Designing an antibody against a Dysgonomonas copper chaperone

A charged protein surface is already well served by water. To bind it, an antibody has to displace some of that water and make up for the interactions lost. That is the problem posed by this site on a copper chaperone from Dysgonomonas, where aspartates, a glutamate and other polar residues are spread across a helix and the neighboring loops.

The target sequence is: MKEEFKFKTNMDCQHCVARVKPLLDKVDGIDSWSVDLNNPDKVLTVQSSGAKADKVIDTVEQAGFDITQL

The starting antibody, a pair of heavy and light variable domains, is: VH: EVQLEESGGGLVTPGGSLRLSCAASGYTDDYYIMSWVRQTPEKRLEWVAFITSRLGYTSYPDTVKGRFTISRDDAKNTLYLQMSSLQSEDTAMYYCTRADRPKIHYWGRGTTLTVSS VL: QAVVTQESALTTSPGETVTLTCRSSTGAVTTSNSPNWVQEKPDHLFTGLIGAFNNRLAGVPVRFSGSLIGGKAALTITGAQTEDEAIYFCALRYGTHWVFGGGTKLTVL

Predicted starting complex, target first:
Amino acid sequence: MKEEFKFKTNMDCQHCVARVKPLLDKVDGIDSWSVDLNNPDKVLTVQSSGAKADKVIDTVEQAGFDITQL
Amino acid sequence: EVQLEESGGGLVTPGGSLRLSCAASGYTDDYYIMSWVRQTPEKRLEWVAFITSRLGYTSYPDTVKGRFTISRDDAKNTLYLQMSSLQSEDTAMYYCTRADRPKIHYWGRGTTLTVSS
Amino acid sequence: QAVVTQESALTTSPGETVTLTCRSSTGAVTTSNSPNWVQEKPDHLFTGLIGAFNNRLAGVPVRFSGSLIGGKAALTITGAQTEDEAIYFCALRYGTHWVFGGGTKLTVL
Repeated sequence: MKEEFKFKTNMDCQHCVARVKPLLDKVDGIDSWSVDLNNPDKVLTVQSSGAKADKVIDTVEQAGFDITQL
Repeated sequence: EVQLEESGGGLVTPGGSLRLSCAASGYTDDYYIMSWVRQTPEKRLEWVAFITSRLGYTSYPDTVKGRFTISRDDAKNTLYLQMSSLQSEDTAMYYCTRADRPKIHYWGRGTTLTVSS
Repeated sequence: QAVVTQESALTTSPGETVTLTCRSSTGAVTTSNSPNWVQEKPDHLFTGLIGAFNNRLAGVPVRFSGSLIGGKAALTITGAQTEDEAIYFCALRYGTHWVFGGGTKLTVL
């Protein structure tokens, strides 16, 4: 099943994105993801074909960032 | 309003074990980041355990890693801290905390652990 | 190991504006540190005030505000009141860890 998830985060720089990247890239079922650093909410967008929003949330929290699903 | 109540503190000899509990009540609804924080007799606050909101990944500082285990029972709205190999340095008031996205928002009243001979 | 530093004590008067600061030994404090401010009143009563550097928590008086100034997290009390006499801790996140400052004792005379 293909889904798009969006999240408000506090990943405010490229170093922050680089820290989460190795964790997110390992999640089975994520097709792609991006963080809009120009957005005040630092929105993480995830294209999923099997990954659940809960897994994305915990993965970002493990990297030390705040995340809330939109 | 969320209310957090810790229990299970007491007096333990060095090397002993104890489990703390934290019951959540009030307007509890979704999954939250939970943690345990302690205040030492010197009045310093120290974080001792963290559990992620959905799948329960845990993290600990080196001072307690391998000795303390955080867990939660979502059906009971209860957070636990299992402590083993306790030493005098673990003497503190222990608080559970809950983040109300994405903040350290709610604190319990604390439970006292004393480790002494 | 990161060290979080706060003023040990500050004195103000009712109606005055006072600012407490929170510095990181690793460099400038940013939003990725998710600065939190917590108030401790007598009998170990801890209350969260500010999260994510500038987000006032529910029920916290509007006179409390948070900011990032000069590479530090800051808590400002605009129009301090006698009941604001307390110890104020900041906490900074480093990855999956939280580190607390030593606390600032605020006296309101």

Residues are numbered sequentially along each chain, not by an antibody convention. All the structures and binding effects described here are predicted by computation, and none has been measured.

At the start, the heavy chain's second binding loop, CDR-H2, lies along the target helix carrying Asp54, Lys55, Asp58 and Glu61. The light chain meets the target's loops around Asn10, Asp12 and Asp66. Each mutant is made from the running best and compared with it.

Heavy L55K ranks lower than the starting design. Heavy Leu55 rests against target Lys55 and Asp58, and its backbone hydrogen bonds to that aspartate. With lysine there, no reliable binding arrangement emerges. A positive charge might suit the aspartate, but it would also sit near the target's own lysine, a plausible source of repulsion.

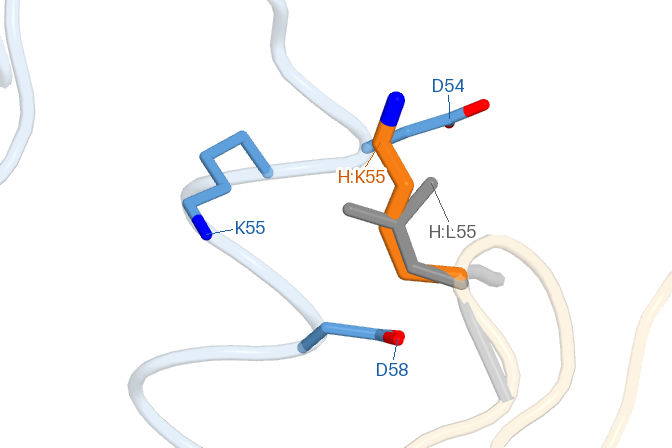
Heavy L55K is overlaid on the earlier pose, with the old side chain in gray, the new one in orange, and target Asp54, Lys55 and Asp58 in blue. In every panel, a dashed line is a polar contact in that particular model; the text follows the consensus of the predictions, so the two can differ.

Heavy I33G is expected to reduce affinity. The isoleucine, in CDR-H1, leans on target Glu61, and the mutant cannot be placed on the target with confidence. Glycine removes the side chain and frees the backbone, so it may both leave a gap and loosen the loop.

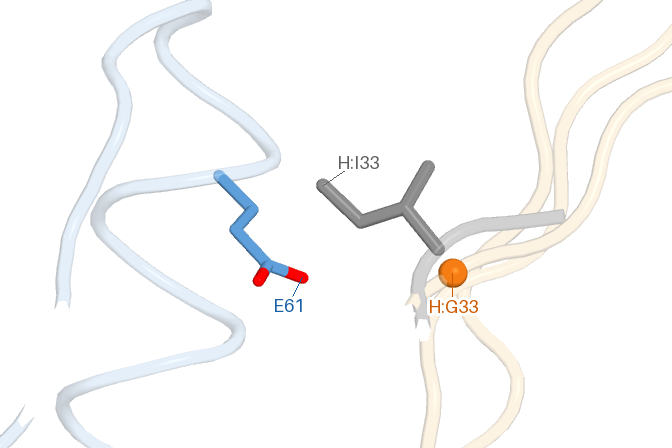
Heavy I33G is overlaid on the earlier pose beside target Glu61.

Heavy L55Y ranks higher and becomes the running best. Tyrosine keeps leucine's contacts with target Lys55 and Asp58, including the backbone hydrogen bond, and also reaches target Asp54. Its broad, uncharged ring probably covers the helix more fully. Nearby, heavy Tyr31 settles against target Asp54 and Ile57, while heavy Arg54 leaves Ile57 and heavy Ser53 stops hydrogen bonding to target Glu61.

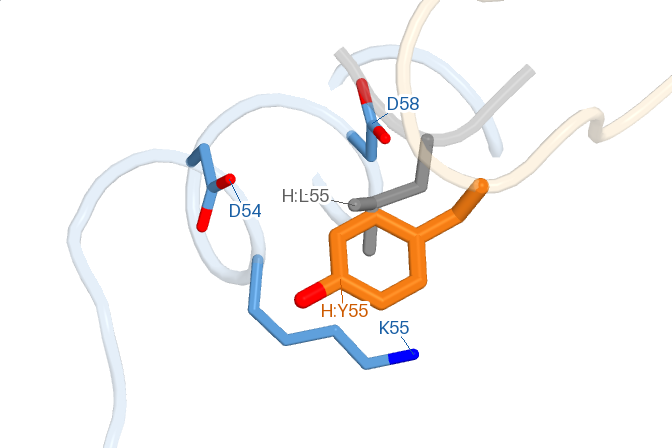
Heavy L55Y is shown with target Asp54, Lys55 and Asp58.

Heavy F50D, made with the new tyrosine in place, ranks lower. The phenylalanine in CDR-H2 only grazes target Glu61, so there is little direct contact to lose, yet the mutant's binding geometry is uncertain. Aspartate may repel that glutamate, or the ring may be needed to support the antibody's own loops.

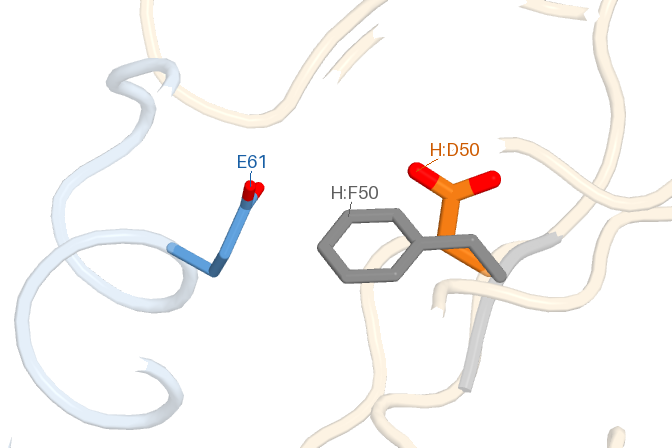
Heavy F50D is superimposed on the earlier pose near target Glu61.

With light R93E, affinity is expected to fall. This CDR-L3 arginine forms salt bridges with target Glu61 and Asp66, and it lies against target Gly64 while hydrogen bonding to its backbone. The mutant gives no dependable model of the complex. Reversing the charge likely turns attraction to both carboxylates into repulsion.

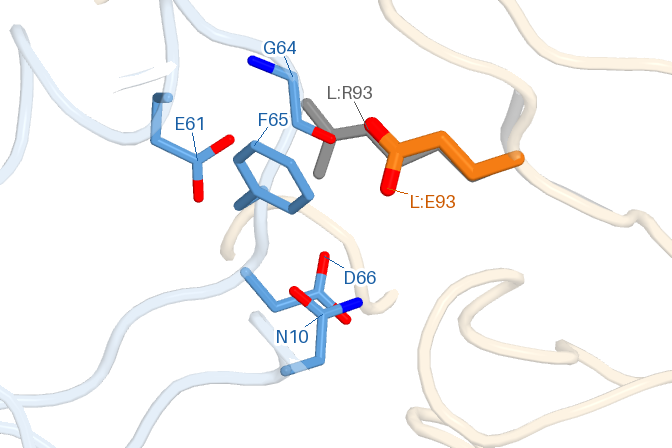
Light R93E is overlaid on the earlier pose with target Asn10, Glu61, Gly64, Phe65 and Asp66.

The CDR-L1 mutation light S34D ranks lower. Serine hydrogen bonds to target Asp66, whereas a charged aspartate side chain has no hydrogen to donate. Its contacts cannot be assigned reliably, but setting one carboxylate against another is a likely cause.

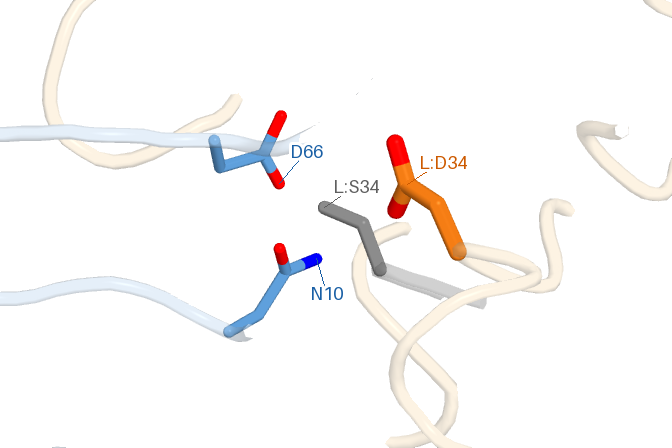
Light S34D is shown with target Asn10 and Asp66.

Heavy Y57F and light S32D together rank far lower. Heavy Tyr57 had been modelled against target Asp58 and Gln62, with a hydrogen bond to target Lys55, and the backbone of light Ser32 bonds to target Asn10 and Asp12. The mutant's placement is unresolved. Phenylalanine lacks the tyrosine hydroxyl, and aspartate brings negative charge near target Asp12, so either mutation or both could be responsible.

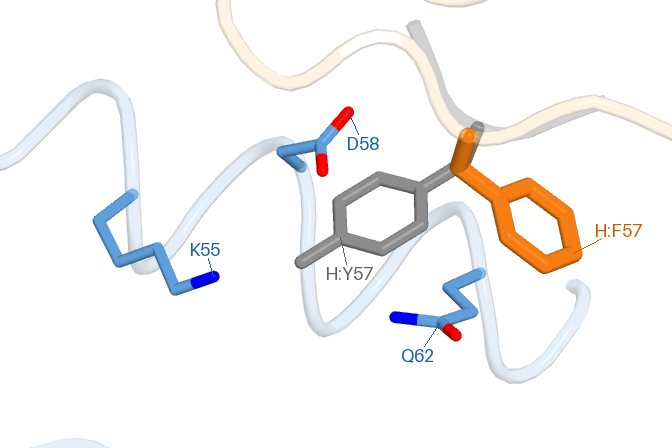
Heavy Y57F is shown with target Lys55, Asp58 and Gln62.

Light T31V ranks about level with the running best and is not carried forward. Valine preserves this CDR-L1 residue's backbone hydrogen bond to target Asn10 and replaces its hydrogen bond to target Asp12 with simple packing. Elsewhere, heavy Tyr57 loses touch with target Asp58. Valine is shaped much like threonine, which suggests that the hydroxyl adds little here.

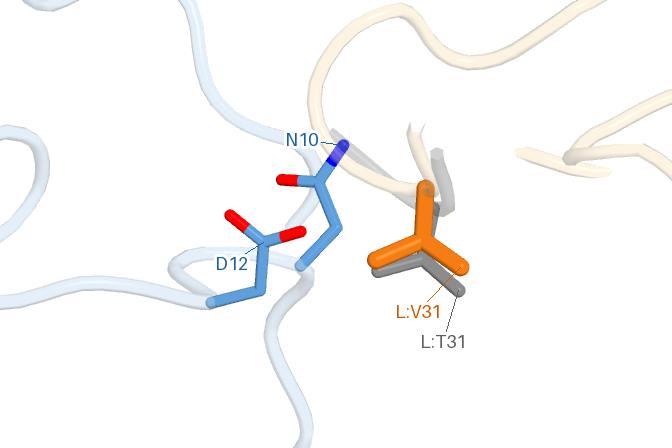
Light T31V is shown beside target Asn10 and Asp12.

In CDR-H3, heavy P102H is expected to reduce affinity. Proline sits against target Asp66, and where the histidine would sit is unclear. Because proline restricts the backbone, replacing it may cost the loop a useful shape, although the larger ring could also simply fit poorly.

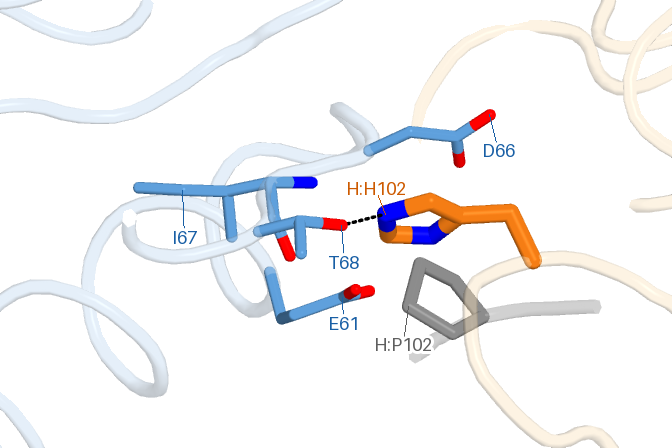
Heavy P102H is shown with target Glu61, Asp66, Ile67 and Thr68.

Heavy Y55R ranks far lower. It gives up the ring that spans target Asp54, Lys55 and Asp58, and no convincing complex results. Lysine and arginine have now both fared poorly here. Despite the nearby acids, this position seems to prefer an uncharged packing surface, perhaps because of the target lysine.

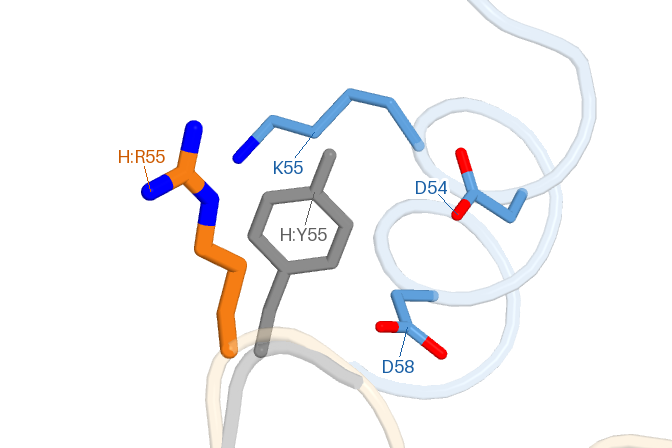
Heavy Y55R is overlaid on the earlier pose with target Asp54, Lys55 and Asp58.

Heavy I33R combined with heavy A99R is expected to enhance affinity, and both mutations join the running best. Heavy Arg33 still lies against target Glu61, as isoleucine did, but adds a salt bridge to it and a hydrogen bond to the backbone of target Ile67. Arginine suits such a spot because its stem can pack while its charged tip donates hydrogen bonds.

At heavy position 99, in CDR-H3, neither alanine nor arginine holds a steady target contact at this stage. Meanwhile, heavy Thr52 gains packing against target Glu61, light Ser32 gains a hydrogen bond to target Asp12, and heavy Pro102 parts from target Asp66. The contacts are easier to interpret for heavy Arg33, but neither arginine is tested alone, so the gain belongs to the pair.

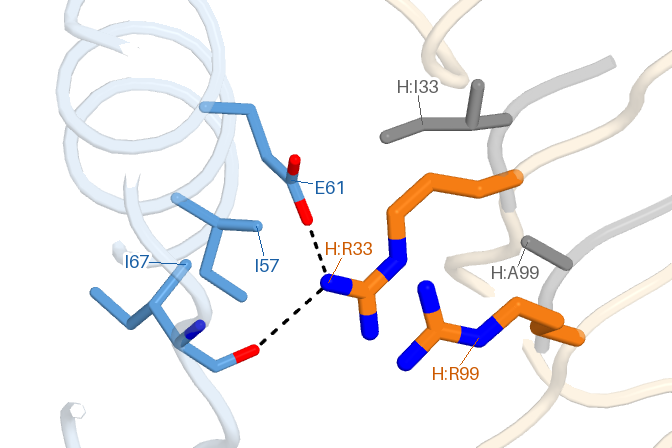
Heavy I33R and heavy A99R are shown with target Ile57, Glu61 and Ile67.

The mutant carrying heavy Y31R and heavy Y57H ranks far lower. In the running best, heavy Tyr31 in CDR-H1 covers target Asp54, Ile57 and Asp58 and hydrogen bonds to Asp58, while heavy Tyr57 rests on target Gln62. The replacements have no trustworthy modelled contacts. Changing both tyrosines may strip packing from the helix, though their shares of the loss cannot be separated.

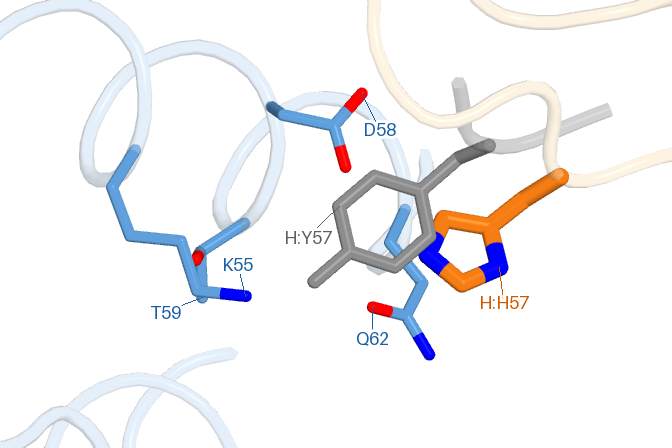
Heavy Y57H is shown with target Lys55, Asp58, Thr59 and Gln62.

Pairing heavy G56Y with light S34R is expected to reduce affinity sharply. Heavy Gly56 just brushes target Asp58, and light Ser34 hydrogen bonds to target Asp66. Both mutations put a large residue in place of a small one, and the prediction settles on no clear binding mode. Crowding at either position could outweigh any attraction between arginine and aspartate.

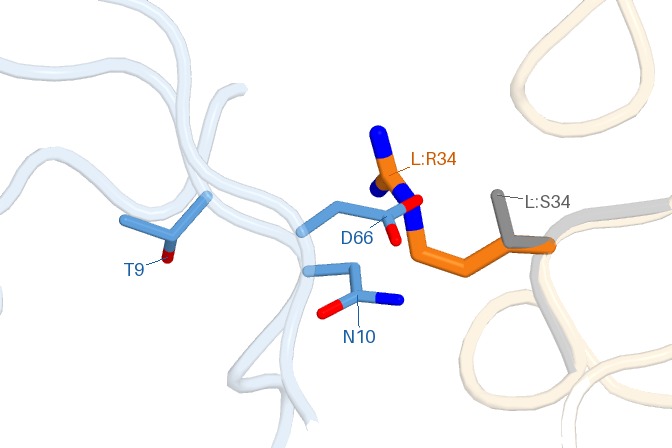
Light S34R is superimposed on the earlier pose with target Thr9, Asn10 and Asp66.

Light T96F ranks far lower. The CDR-L3 threonine only skims target Glu61, Gln62 and Gly64, whereas phenylalanine presses against target Gln62, Ala63 and Gly64. However, light Arg93 loses a hydrogen bond to the backbone of target Phe65. The ring may disturb that neighbor, and the added contact evidently does not compensate.

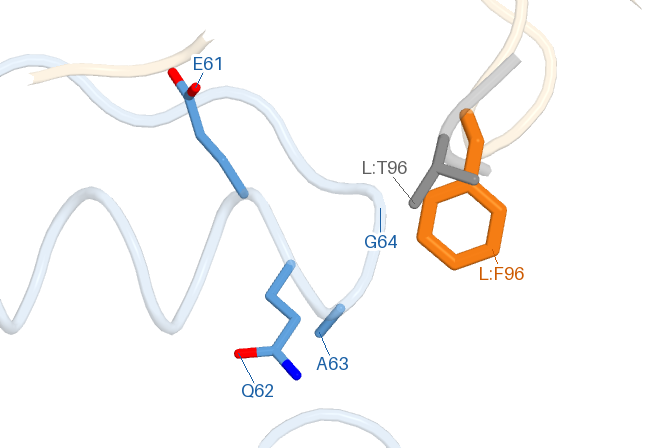
Light T96F is shown with target Glu61, Gln62, Ala63 and Gly64.

At the same position, light T96E is expected to reduce affinity greatly. Glutamate makes only glancing contact with target Gln62 and Gly64, and heavy Thr52 loses its packing against target Asp58. These small shifts do not explain so large a drop. Since both a ring and an acid do badly, the position may need a compact side chain.

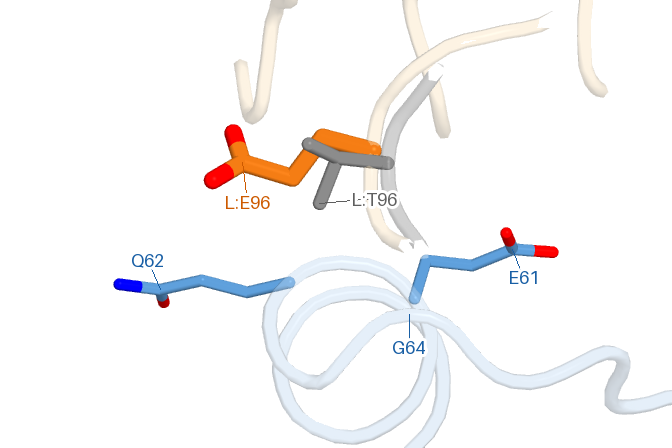
Light T96E is shown with target Glu61, Gln62 and Gly64.

Heavy Y31R together with heavy G56I ranks lower. Heavy Arg31 forms a salt bridge with target Asp54 and a hydrogen bond to target Gln69, but gives up tyrosine's packing along the helix and its hydrogen bond to target Asp58. Heavy Ile56 sits against Asp58, which glycine hardly reached, and heavy Phe50 gains contact with target Glu61. The new interactions may not repay the loss of the ring, or the loop may need its glycine.

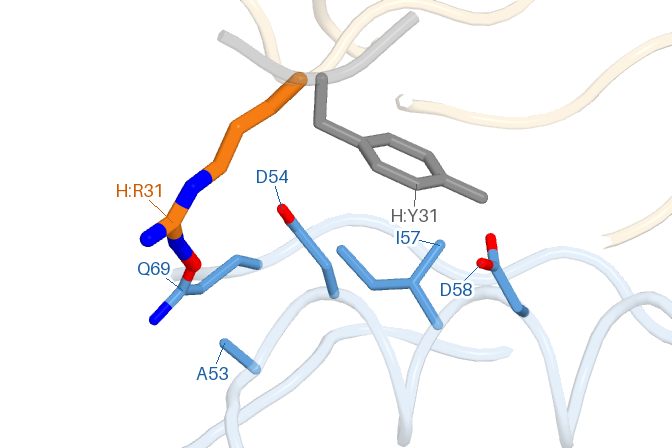
Heavy Y31R is shown with target Ala53, Asp54, Ile57, Asp58 and Gln69.

Heavy R54S ranks far higher and becomes the running best. In CDR-H2, serine replaces arginine's salt bridge to target Asp54 with a hydrogen bond and stays packed against that residue, while heavy Thr52 loses its packing against target Asp58. The contacts alone do not account for so large a gain. One possibility is that a long, flexible arginine costs more to immobilize and strip of water than its salt bridge returns, while serine engages the same partner cheaply.

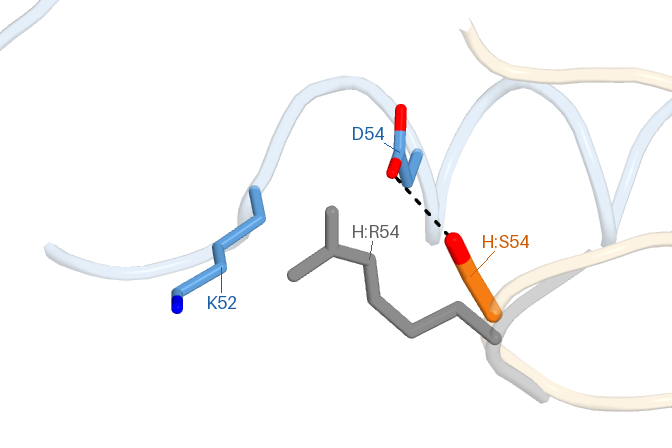
Heavy R54S is shown with target Lys52 and Asp54.

The best design overall carries heavy I33R, R54S, L55Y and A99R, with the light chain unchanged. It ranks far higher than the start, and its interface is predicted with confidence. In this model, heavy Arg99 also forms a salt bridge with target Glu61.

Its sequence is: VH: EVQLEESGGGLVTPGGSLRLSCAASGYTDDYYRMSWVRQTPEKRLEWVAFITSSYGYTSYPDTVKGRFTISRDDAKNTLYLQMSSLQSEDTAMYYCTRRDRPKIHYWGRGTTLTVSS VL: QAVVTQESALTTSPGETVTLTCRSSTGAVTTSNSPNWVQEKPDHLFTGLIGAFNNRLAGVPVRFSGSLIGGKAALTITGAQTEDEAIYFCALRYGTHWVFGGGTKLTVL

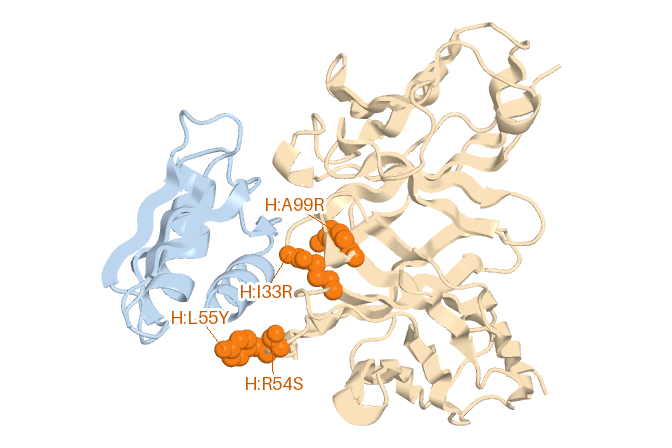
The whole final complex is shown with the target in pale blue, the antibody in pale orange, and the side chains that differ from the start as orange spheres.

For this target, the predictions favor positive charge in particular places. Arginines at heavy 33, heavy 99 and light 93 gather around target Glu61, and light Arg93 also engages target Asp66 and the nearby backbone. Along the helix from target Asp54 to Asp58, they favor uncharged residues: tyrosines at heavy 31 and 55 for broad packing, and serine at heavy 54 and threonine at heavy 52 for hydrogen bonds. Heavy Tyr57 and Pro102 add packing against target Gln62 and Thr68, respectively. Light Ser32 and Ser34 offer small hydrogen bonding groups to target Asp12 and Asp66, and light 31 accepts either threonine or valine.

The predictions disfavor acids at heavy 50 and at light 34, 93 and 96, positive charge at heavy 55, a bulky ring at light 96, glycine at heavy 33 and histidine at heavy 102. Enlarging heavy Gly56 or light Ser34, or putting arginine at heavy 31, also looks unfavorable, though that evidence comes only from paired mutations. The favored binder concentrates its arginines around target Glu61 and meets the rest of this acidic surface mainly with tyrosine rings and small hydroxyl side chains.